# Shaping a nanobody against a DUF192 protein

The target is a DUF192 domain-containing protein from Rhodomicrobium.

Target sequence: MIFNRASLTIETANGPVPLDVEIADTDSKREQGLMFRRSLAENQGMIFLFGREREITMWMKNTFIPLDMVFIGDDWRVVSIAQNAEPFSIDVISSRRPASRVLEIGAGQARKLGLKVGDRVSLKK

Starting nanobody, numbered sequentially rather than by an antibody scheme: QVQLQESGGGLVQAGGSLRLSCKASGISDTFDLMTWYRQAPGKERELVALITDGGRKKTVDSVKGRFTISRDNVQNTVYLEMNNLKPEDTAVYYCNAFRGIYIVVYWGQGTQVTVSS

Here is the predicted structure of the unmutated complex.
């Protein structure tokens, strides 16, 4: 399965943070996600694009890489952040609020980069 | 699109038992994870139990030992067996089903469970 790549920027209090992301924009790509990936660089991630703003729930099926999950609303602002999802966990992780996008990055990156609820995100293909 | 149909709720006295069912339809494949949630009046929905297609499962502490989740992969149906019911178990119970690593949550009608003292 091949994922298209794009440049993503998060506007944090400490300035813009650029990321190189893969895009999960079809049902099959979103279902696959980062399953079976062995590594993810600090400046890399995957953005999941959903069609409607609703509660989104994720889990760590077949995922080796510990992840942070950043939930993004229709207005391209961060609505919630779930940190340190454990590899292979069967726990479910909810956006808790309506979201239409999820950014997955390596565990600890949300804190390191200073990401906060309310931060603006932009995607340029 | 996946459609979820919860059933088996009702009115029961404390200490009683109920078995909830949830049939998932709209696709032909087995779901990777199936879950039960509940929502009491004025409270947020909370996870109750989950089960993977491989049989791994978890229940939340408040119902541990009283509720058992199971599934039938042939019928795409998840069950919640509820024993020793308590008034605090009163809620509308909802199921969800996951393919792959996510669901965009679509809540159905649910099934009402009412436990009288």
């Amino acid at each position: 399965m091949i994922f298209n790549r794009a440049s993503l920027t998060i506007e944090t209090a400490n300035g813009p943070v650029p990321l190189d992301v893969e895009i999960a924009d079809t049902d099959s790509k979103r279902e696959q996600g980062l399953m079976f990936r062995r590594s993810l660089a600090e400046n890399q991630g995957m953005i999941f694009l959903f069609g409607r703003e609703r509660e989104i729930t994720m889990w760590m099926k077949n995922t080796f890489i510990p992840l942070d999950m950043v939930f993004i609303g229709d207005d391209w602002r961060v609505v919630s952040i779930a940190q340190n999802a454990e590899p292979f966990s069967i726990d479910v992780i909810s956006s808790r609020r309506p979201a239409s996008r999820v950014l997955e990055i390596g565990a600890g990156q949300a804190r390191k980069l200073g990401l906060k609820v309310g931060d603006r995100v932009s995607l340029k293909k | 699109q996946v459609q979820l149909q919860e059933s088996g709720g009702g009115l029961v006295q404390a200490g009683g038992s109920l078995r909830l069912s949830c049939k998932a339809s709209g696709i032909s494949d087995t779901f990777d994870l199936m879950t039960w949630y509940r929502q009491a009046p004025g409270k947020e929905r909370e996870l109750v139990a989950l089960i993977t297609d491989g049989g791994r499962k978890k229940t939340v502490d408040s119902v541990k030992g009283r509720f058992t989740i199971s599934r039938d992969n042939v019928q795409n149906t998840v069950y919640l067996e509820m024993n020793n019911l308590k008034p605090e178990d009163t809620a509308v119970y909802y199921c969800n089903a996951f393919r792959g690593i996510y669901i965009v949550v679509y809540w159905g009608q649910g099934t009402q469970v009412t436990v009288s003292s």

Every structure and binding outcome here comes from computation, not from experiment.

## The CDR3 strand and the CDR2 contacts

The first step makes two replacements in the binder's CDR3 loop, Ile103 to Tyr and Val104 to Ala. Ile103 pairs its backbone with that of target Thr57, while Val104 rests against target Phe50 and Arg54. Should both be made, recognition of the target is predicted to deteriorate sharply, so the starting design remains the running best. No reliable bound structure emerges. Added bulk at 103 or lost packing at 104 could be responsible, and this step cannot separate them.

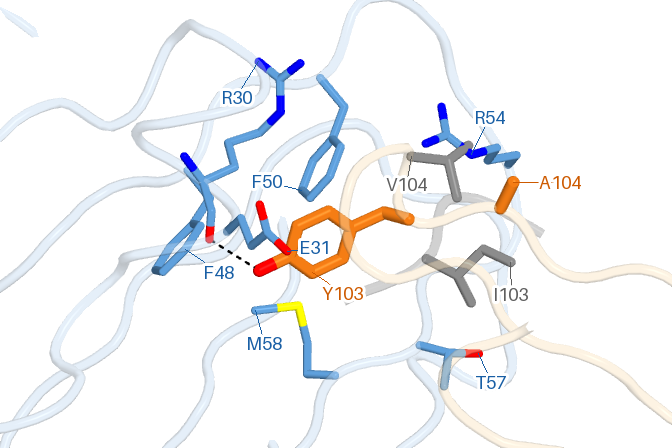
Ile103 to Tyr and Val104 to Ala near target Phe50, Arg54 and Thr57, with old side chains in gray, new ones in orange and target residues in blue. Each close-up shows one of several predicted models, with close polar atoms joined by dashes; a bond that most other predictions lack is treated as absent in the text.

Next comes Lys58 to Phe in CDR2. The lysine lies against target Ile90 and forms a salt bridge with target Asp91. Introducing phenylalanine greatly decreases predicted affinity, and the lysine stays. The variant cannot be placed with confidence. A ring could cover an isoleucine but cannot balance an aspartate's charge, so losing the salt bridge is a likely cause.

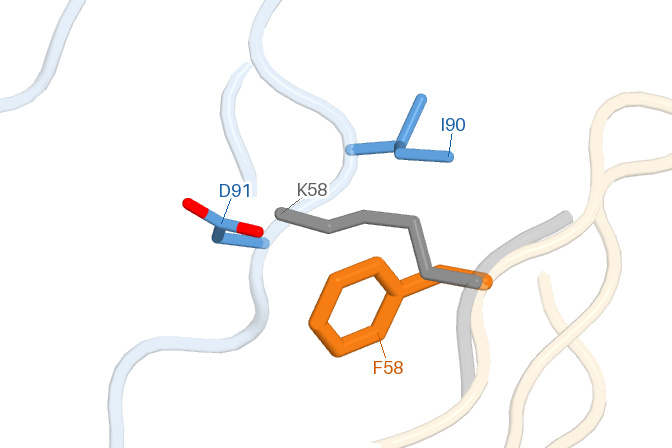
Lys58 to Phe, overlaid on the earlier pose, beside target Ile90 and Asp91.

Back in CDR3, Gly100 to Ser alters a residue whose backbone hydrogen-bonds to target Trp59. The prediction flags affinity as far down, and glycine is retained. There is no trustworthy complex to inspect, but the loop may lack room for a side chain here, or may need a bend that glycine adopts most easily.

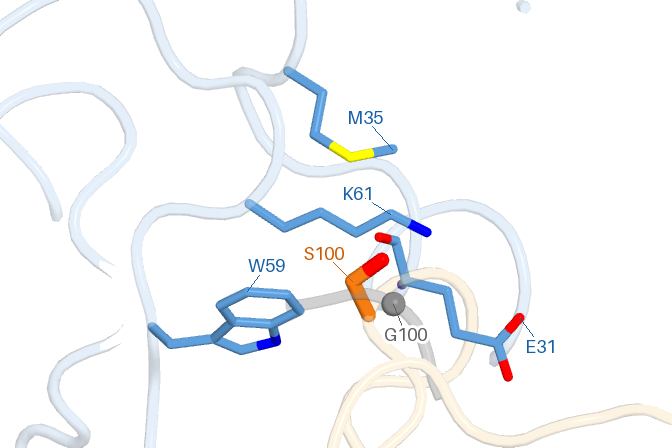
Gly100 to Ser, overlaid on the earlier pose, with target Glu31, Met35, Trp59 and Lys61.

## Around target Trp59 and Ile90

The following step combines Leu33 to Met in CDR1 with Val105 to Pro in CDR3. Leu33 touches target Trp59, and Val105 lies against target Glu55 and pairs with its backbone. With both made, recognition is expected to improve greatly, and this becomes the running best.

Met33 reaches target Ile90 as well as Trp59, while Pro105 settles against target Arg54 and hydrogen-bonds to it through the backbone. Binder Leu47, Tyr102 and Tyr106 lose touch with target Val92, Met58 and Arg54, respectively. The longer, flexible methionine may cover the hydrophobic patch better, and proline may reshape the loop, but neither can be credited alone.

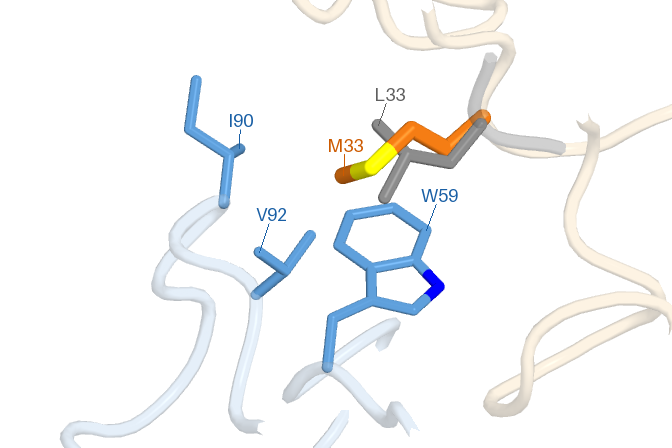
Leu33 to Met with target Trp59, Ile90 and Val92.

Gly54 to Asp changes a CDR2 residue that has no stable contact with the target. Introducing it leaves predicted affinity about unchanged, and it is not carried forward. The aspartate finds no lasting partner either, which probably explains why its charge matters so little.

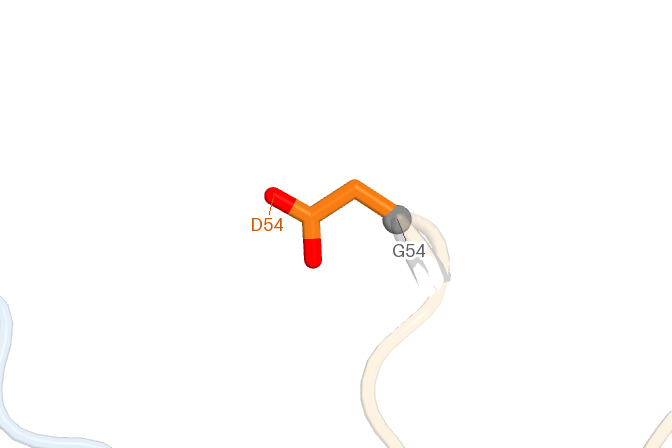
Gly54 to Asp, with no target residue near enough to draw.

## The tip and flanks of CDR3

Arg99 to Lys replaces a binder residue that leans on target Glu31 and forms a salt bridge with it. Computed affinity reads as roughly flat, so arginine stays. Lysine still touches Glu31 but loses the bridge, suggesting that this bridge is dispensable, at least while a positive side chain remains nearby.

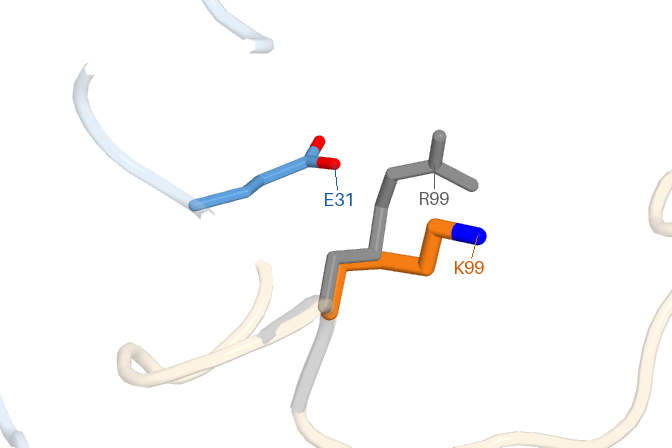
Arg99 to Lys beside target Glu31.

At the loop's tip, the next replacement is Ile101 to Tyr. The isoleucine makes backbone hydrogen bonds with target Glu31 and Trp59 and nestles among target Met35, Phe48 and Met58. Should tyrosine take its place, modelled recognition deteriorates severely, and the running best stands. No dependable pose is found, plausibly because a large ring with a polar tip suits this hydrophobic pocket poorly.

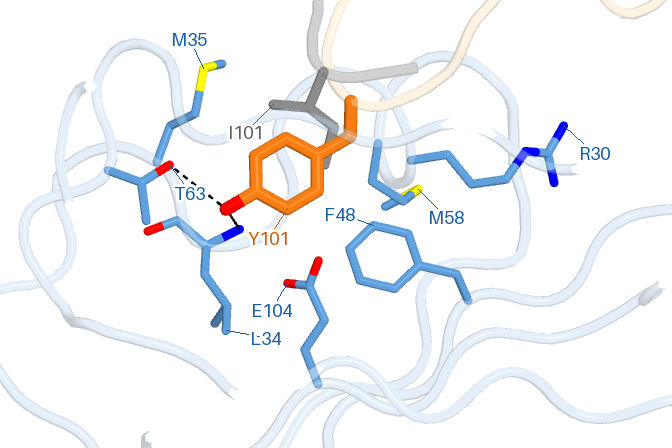
Ile101 to Tyr among target Met35, Phe48, Met58 and Glu104.

Ile103 to Asp and Pro105 to Asp then arrive together. Binder Ile103 touches target Thr57 and Pro105 touches target Arg54, each also making a backbone hydrogen bond. Introducing the aspartates decreases predicted affinity steeply, and both are dropped. The bound arrangement is uncertain. Aspartate tends to disfavor extended strands and might disturb the backbone pairing, though either replacement could be at fault.

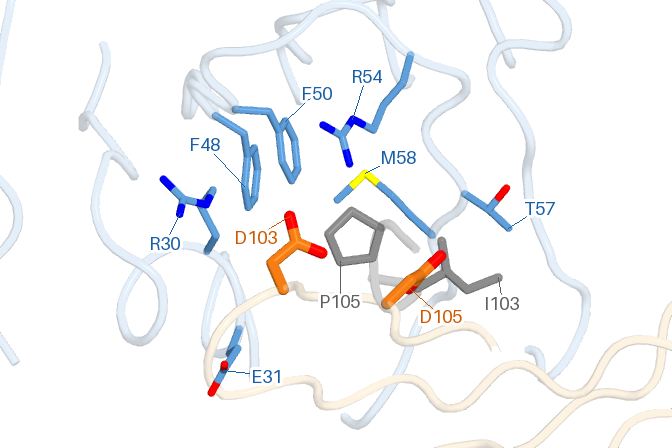
Ile103 to Asp and Pro105 to Asp, overlaid on the earlier pose, near target Phe50, Arg54 and Thr57.

Ile101 to Val returns to the binder side chain that sits among target Met35, Phe48 and Met58. Predicted affinity is flagged as up, making this the running best. Valine keeps the backbone bonds and the contacts with Met35 and Phe48, but gives up Met58, which binder Tyr102 now touches again. Being one carbon smaller may let the tip and its neighbor seat more comfortably.

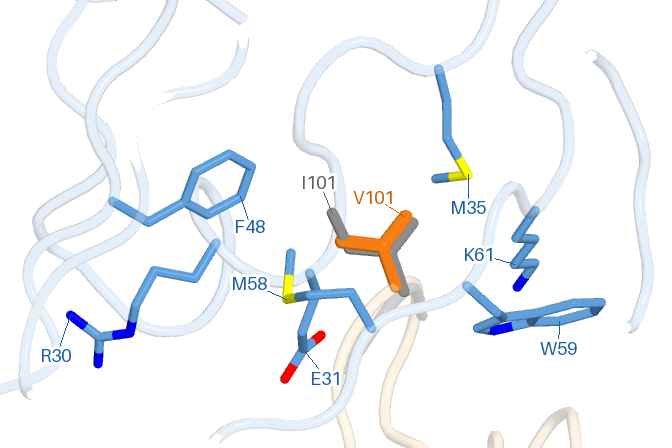
Ile101 to Val with target Glu31, Met35, Phe48, Met58 and Trp59.

Farther along the binder's loop, Pro105 to Gly removes a ring that rests on target Arg54. With this replacement, recognition is predicted to improve, and glycine joins the running best. Gly105 has no persistent target contact, but in the binder's framework Glu44 gains a salt bridge with target Arg96 and Leu47 regains target Val92. Binder Phe98 loses a contact with target Met58. The benefit seems indirect, with a more flexible loop perhaps letting the framework settle against the target.

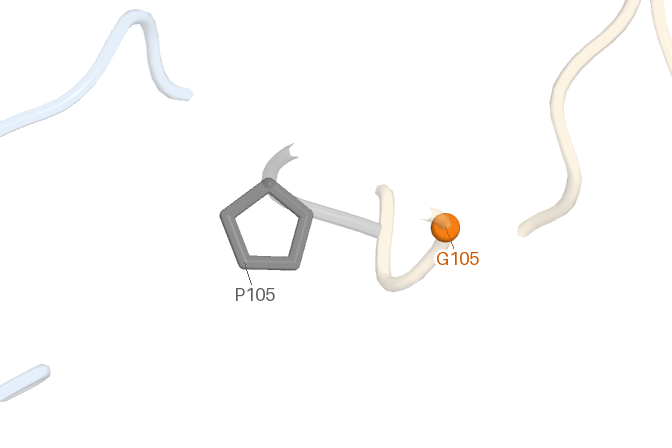
Pro105 to Gly, with the old binder overlaid on the new pose and no target residue near enough to draw.

The next step pairs Phe98 to Glu with Arg99 to Glu. Binder Phe98 covers target Thr57, Trp59 and Val92, and Arg99 bridges to target Glu31. Introducing the glutamates greatly lowers expected affinity, and neither is kept. No convincing complex is predicted. The pair strips an aromatic ring from a largely hydrophobic patch and puts a negative charge beside Glu31, and either effect could contribute.

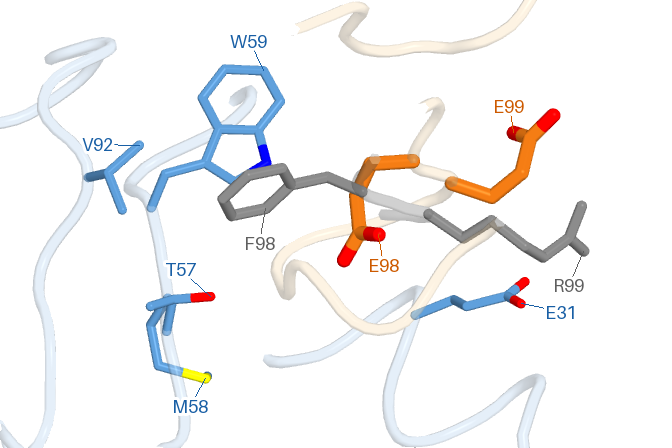
Phe98 to Glu and Arg99 to Glu with target Glu31, Thr57, Trp59 and Val92.

## The target's Met35 pocket and Thr57 strand

Asp53 to Glu in CDR2 is combined with Val101 to Tyr. Asp53 only grazes target Lys61, while Val101 sits against target Met35 and Phe48. The computed verdict puts affinity far down, leaving the running best as it is.

Glu53 makes no stable contact. Tyr101 keeps the backbone bonds and adds contacts with target Glu31, Gly33, Met58 and Glu104, including a hydrogen bond to the last. Binder Lys58 gains target Ile90, while Leu47 loses target Val92. These contacts do not readily explain the drop, although accommodating the ring may strain the fit.

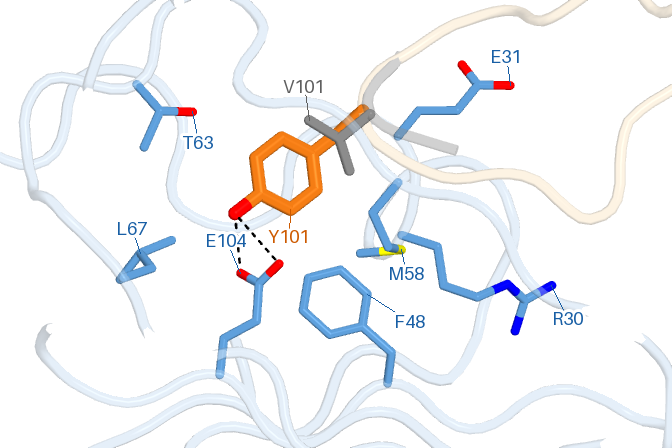
Val101 to Tyr with target Glu31, Phe48, Met58 and Glu104.

Tyr102 to Lys comes with Ile103 to Val. Binder Tyr102 lies across target Arg30, Glu31, Phe50 and Met58, and Ile103 touches target Thr57. Should both be made, recognition is predicted to deteriorate greatly, so they are set aside.

Lys102 keeps the tyrosine's neighbors and forms a salt bridge with target Asp27, but brings its charge close to the positive Arg30. Val103 retains only the backbone bond to Thr57, and binder Phe98 regains target Met58. Repulsion and lost aromatic packing may outweigh the new bridge, though the valine's share is unknown.

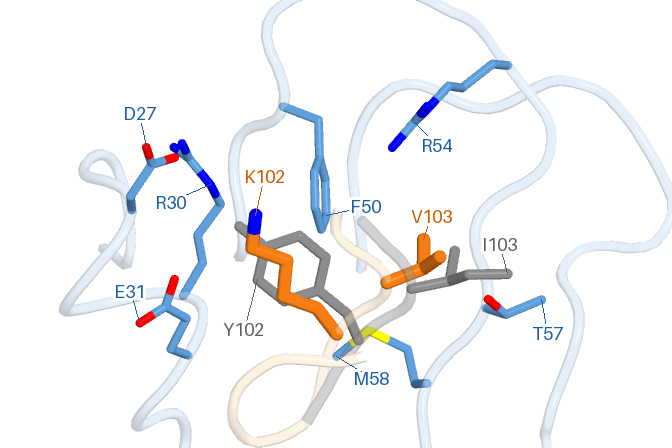
Tyr102 to Lys and Ile103 to Val with target Asp27, Arg30, Phe50 and Thr57.

Val101 to Tyr is now made alone, replacing the binder's contact with target Met35 and Phe48. Introducing it sharply decreases predicted affinity, and valine stays. This time the tyrosine touches only Met35 and loses the backbone bonds to target Glu31 and Trp59. Binder Val104 gains target Phe50, but Leu47 and Arg99 no longer rest against target Val92 and Glu31. Tyrosine is thus enough to cause a large loss without Glu53, probably because it is too big for the pocket.

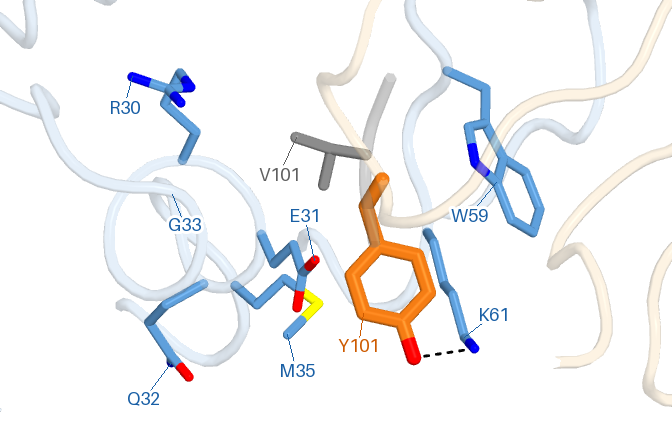
Val101 to Tyr near target Glu31, Gly33, Met35 and Trp59.

Ile103 to Glu puts a charge on the binder residue that lies against target Thr57 and pairs with its backbone. Predicted affinity registers as about level, and isoleucine is retained. Glutamate preserves both interactions, and binder Phe98 picks up target Met58. Backbone pairing probably matters more here than hydrophobicity, and negative charge at 103 alone seems unlikely to explain the earlier aspartate result.

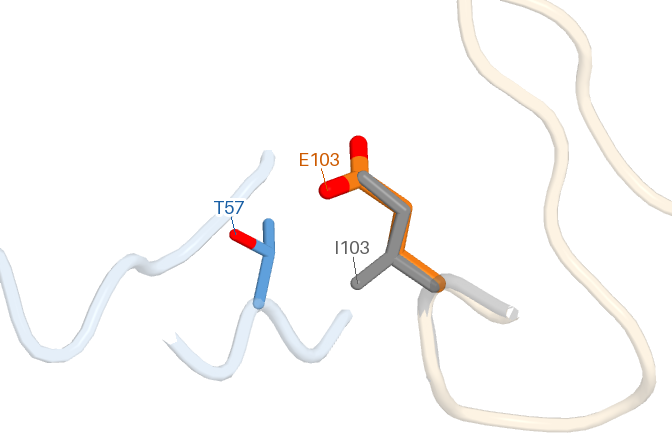
Ile103 to Glu beside target Thr57.

## The whole interface

The overall best design carries Leu33 to Met, Ile101 to Val and Val105 to Gly, the last by way of proline. It has a confidently modelled interface and is predicted to bind far better than the starting nanobody.

Final sequence: QVQLQESGGGLVQAGGSLRLSCKASGISDTFDMMTWYRQAPGKERELVALITDGGRKKTVDSVKGRFTISRDNVQNTVYLEMNNLKPEDTAVYYCNAFRGVYIVGYWGQGTQVTVSS

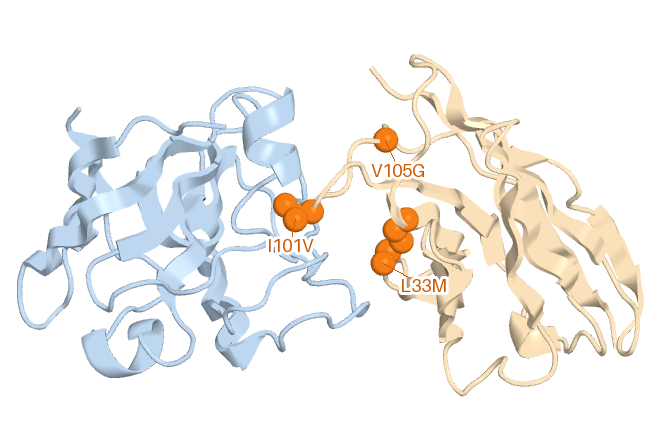
The final complex, with the target in pale blue, the binder in pale orange and side chains that differ from the start as orange spheres.

The predictions favor a CDR3 whose backbone bonds to target Glu31, Thr57 and Trp59. Along that loop they favor glycine at 100, a small hydrophobic side chain at 101 and glycine over proline at 105. Aromatic rings at 98 and 102 look worth keeping, though each is only replaced as part of a pair. Position 99 accepts arginine or lysine, and 103 tolerates glutamate.

Outside CDR3, the favored design covers target Trp59, Ile90 and Val92 with residues such as Met33, Leu47 and Leu50, and keeps Lys58 opposite target Asp91. The predictions argue against tyrosine at binder position 101, serine at 100 and phenylalanine at 58, and, less certainly, against placing like charges beside target Arg30 or Glu31.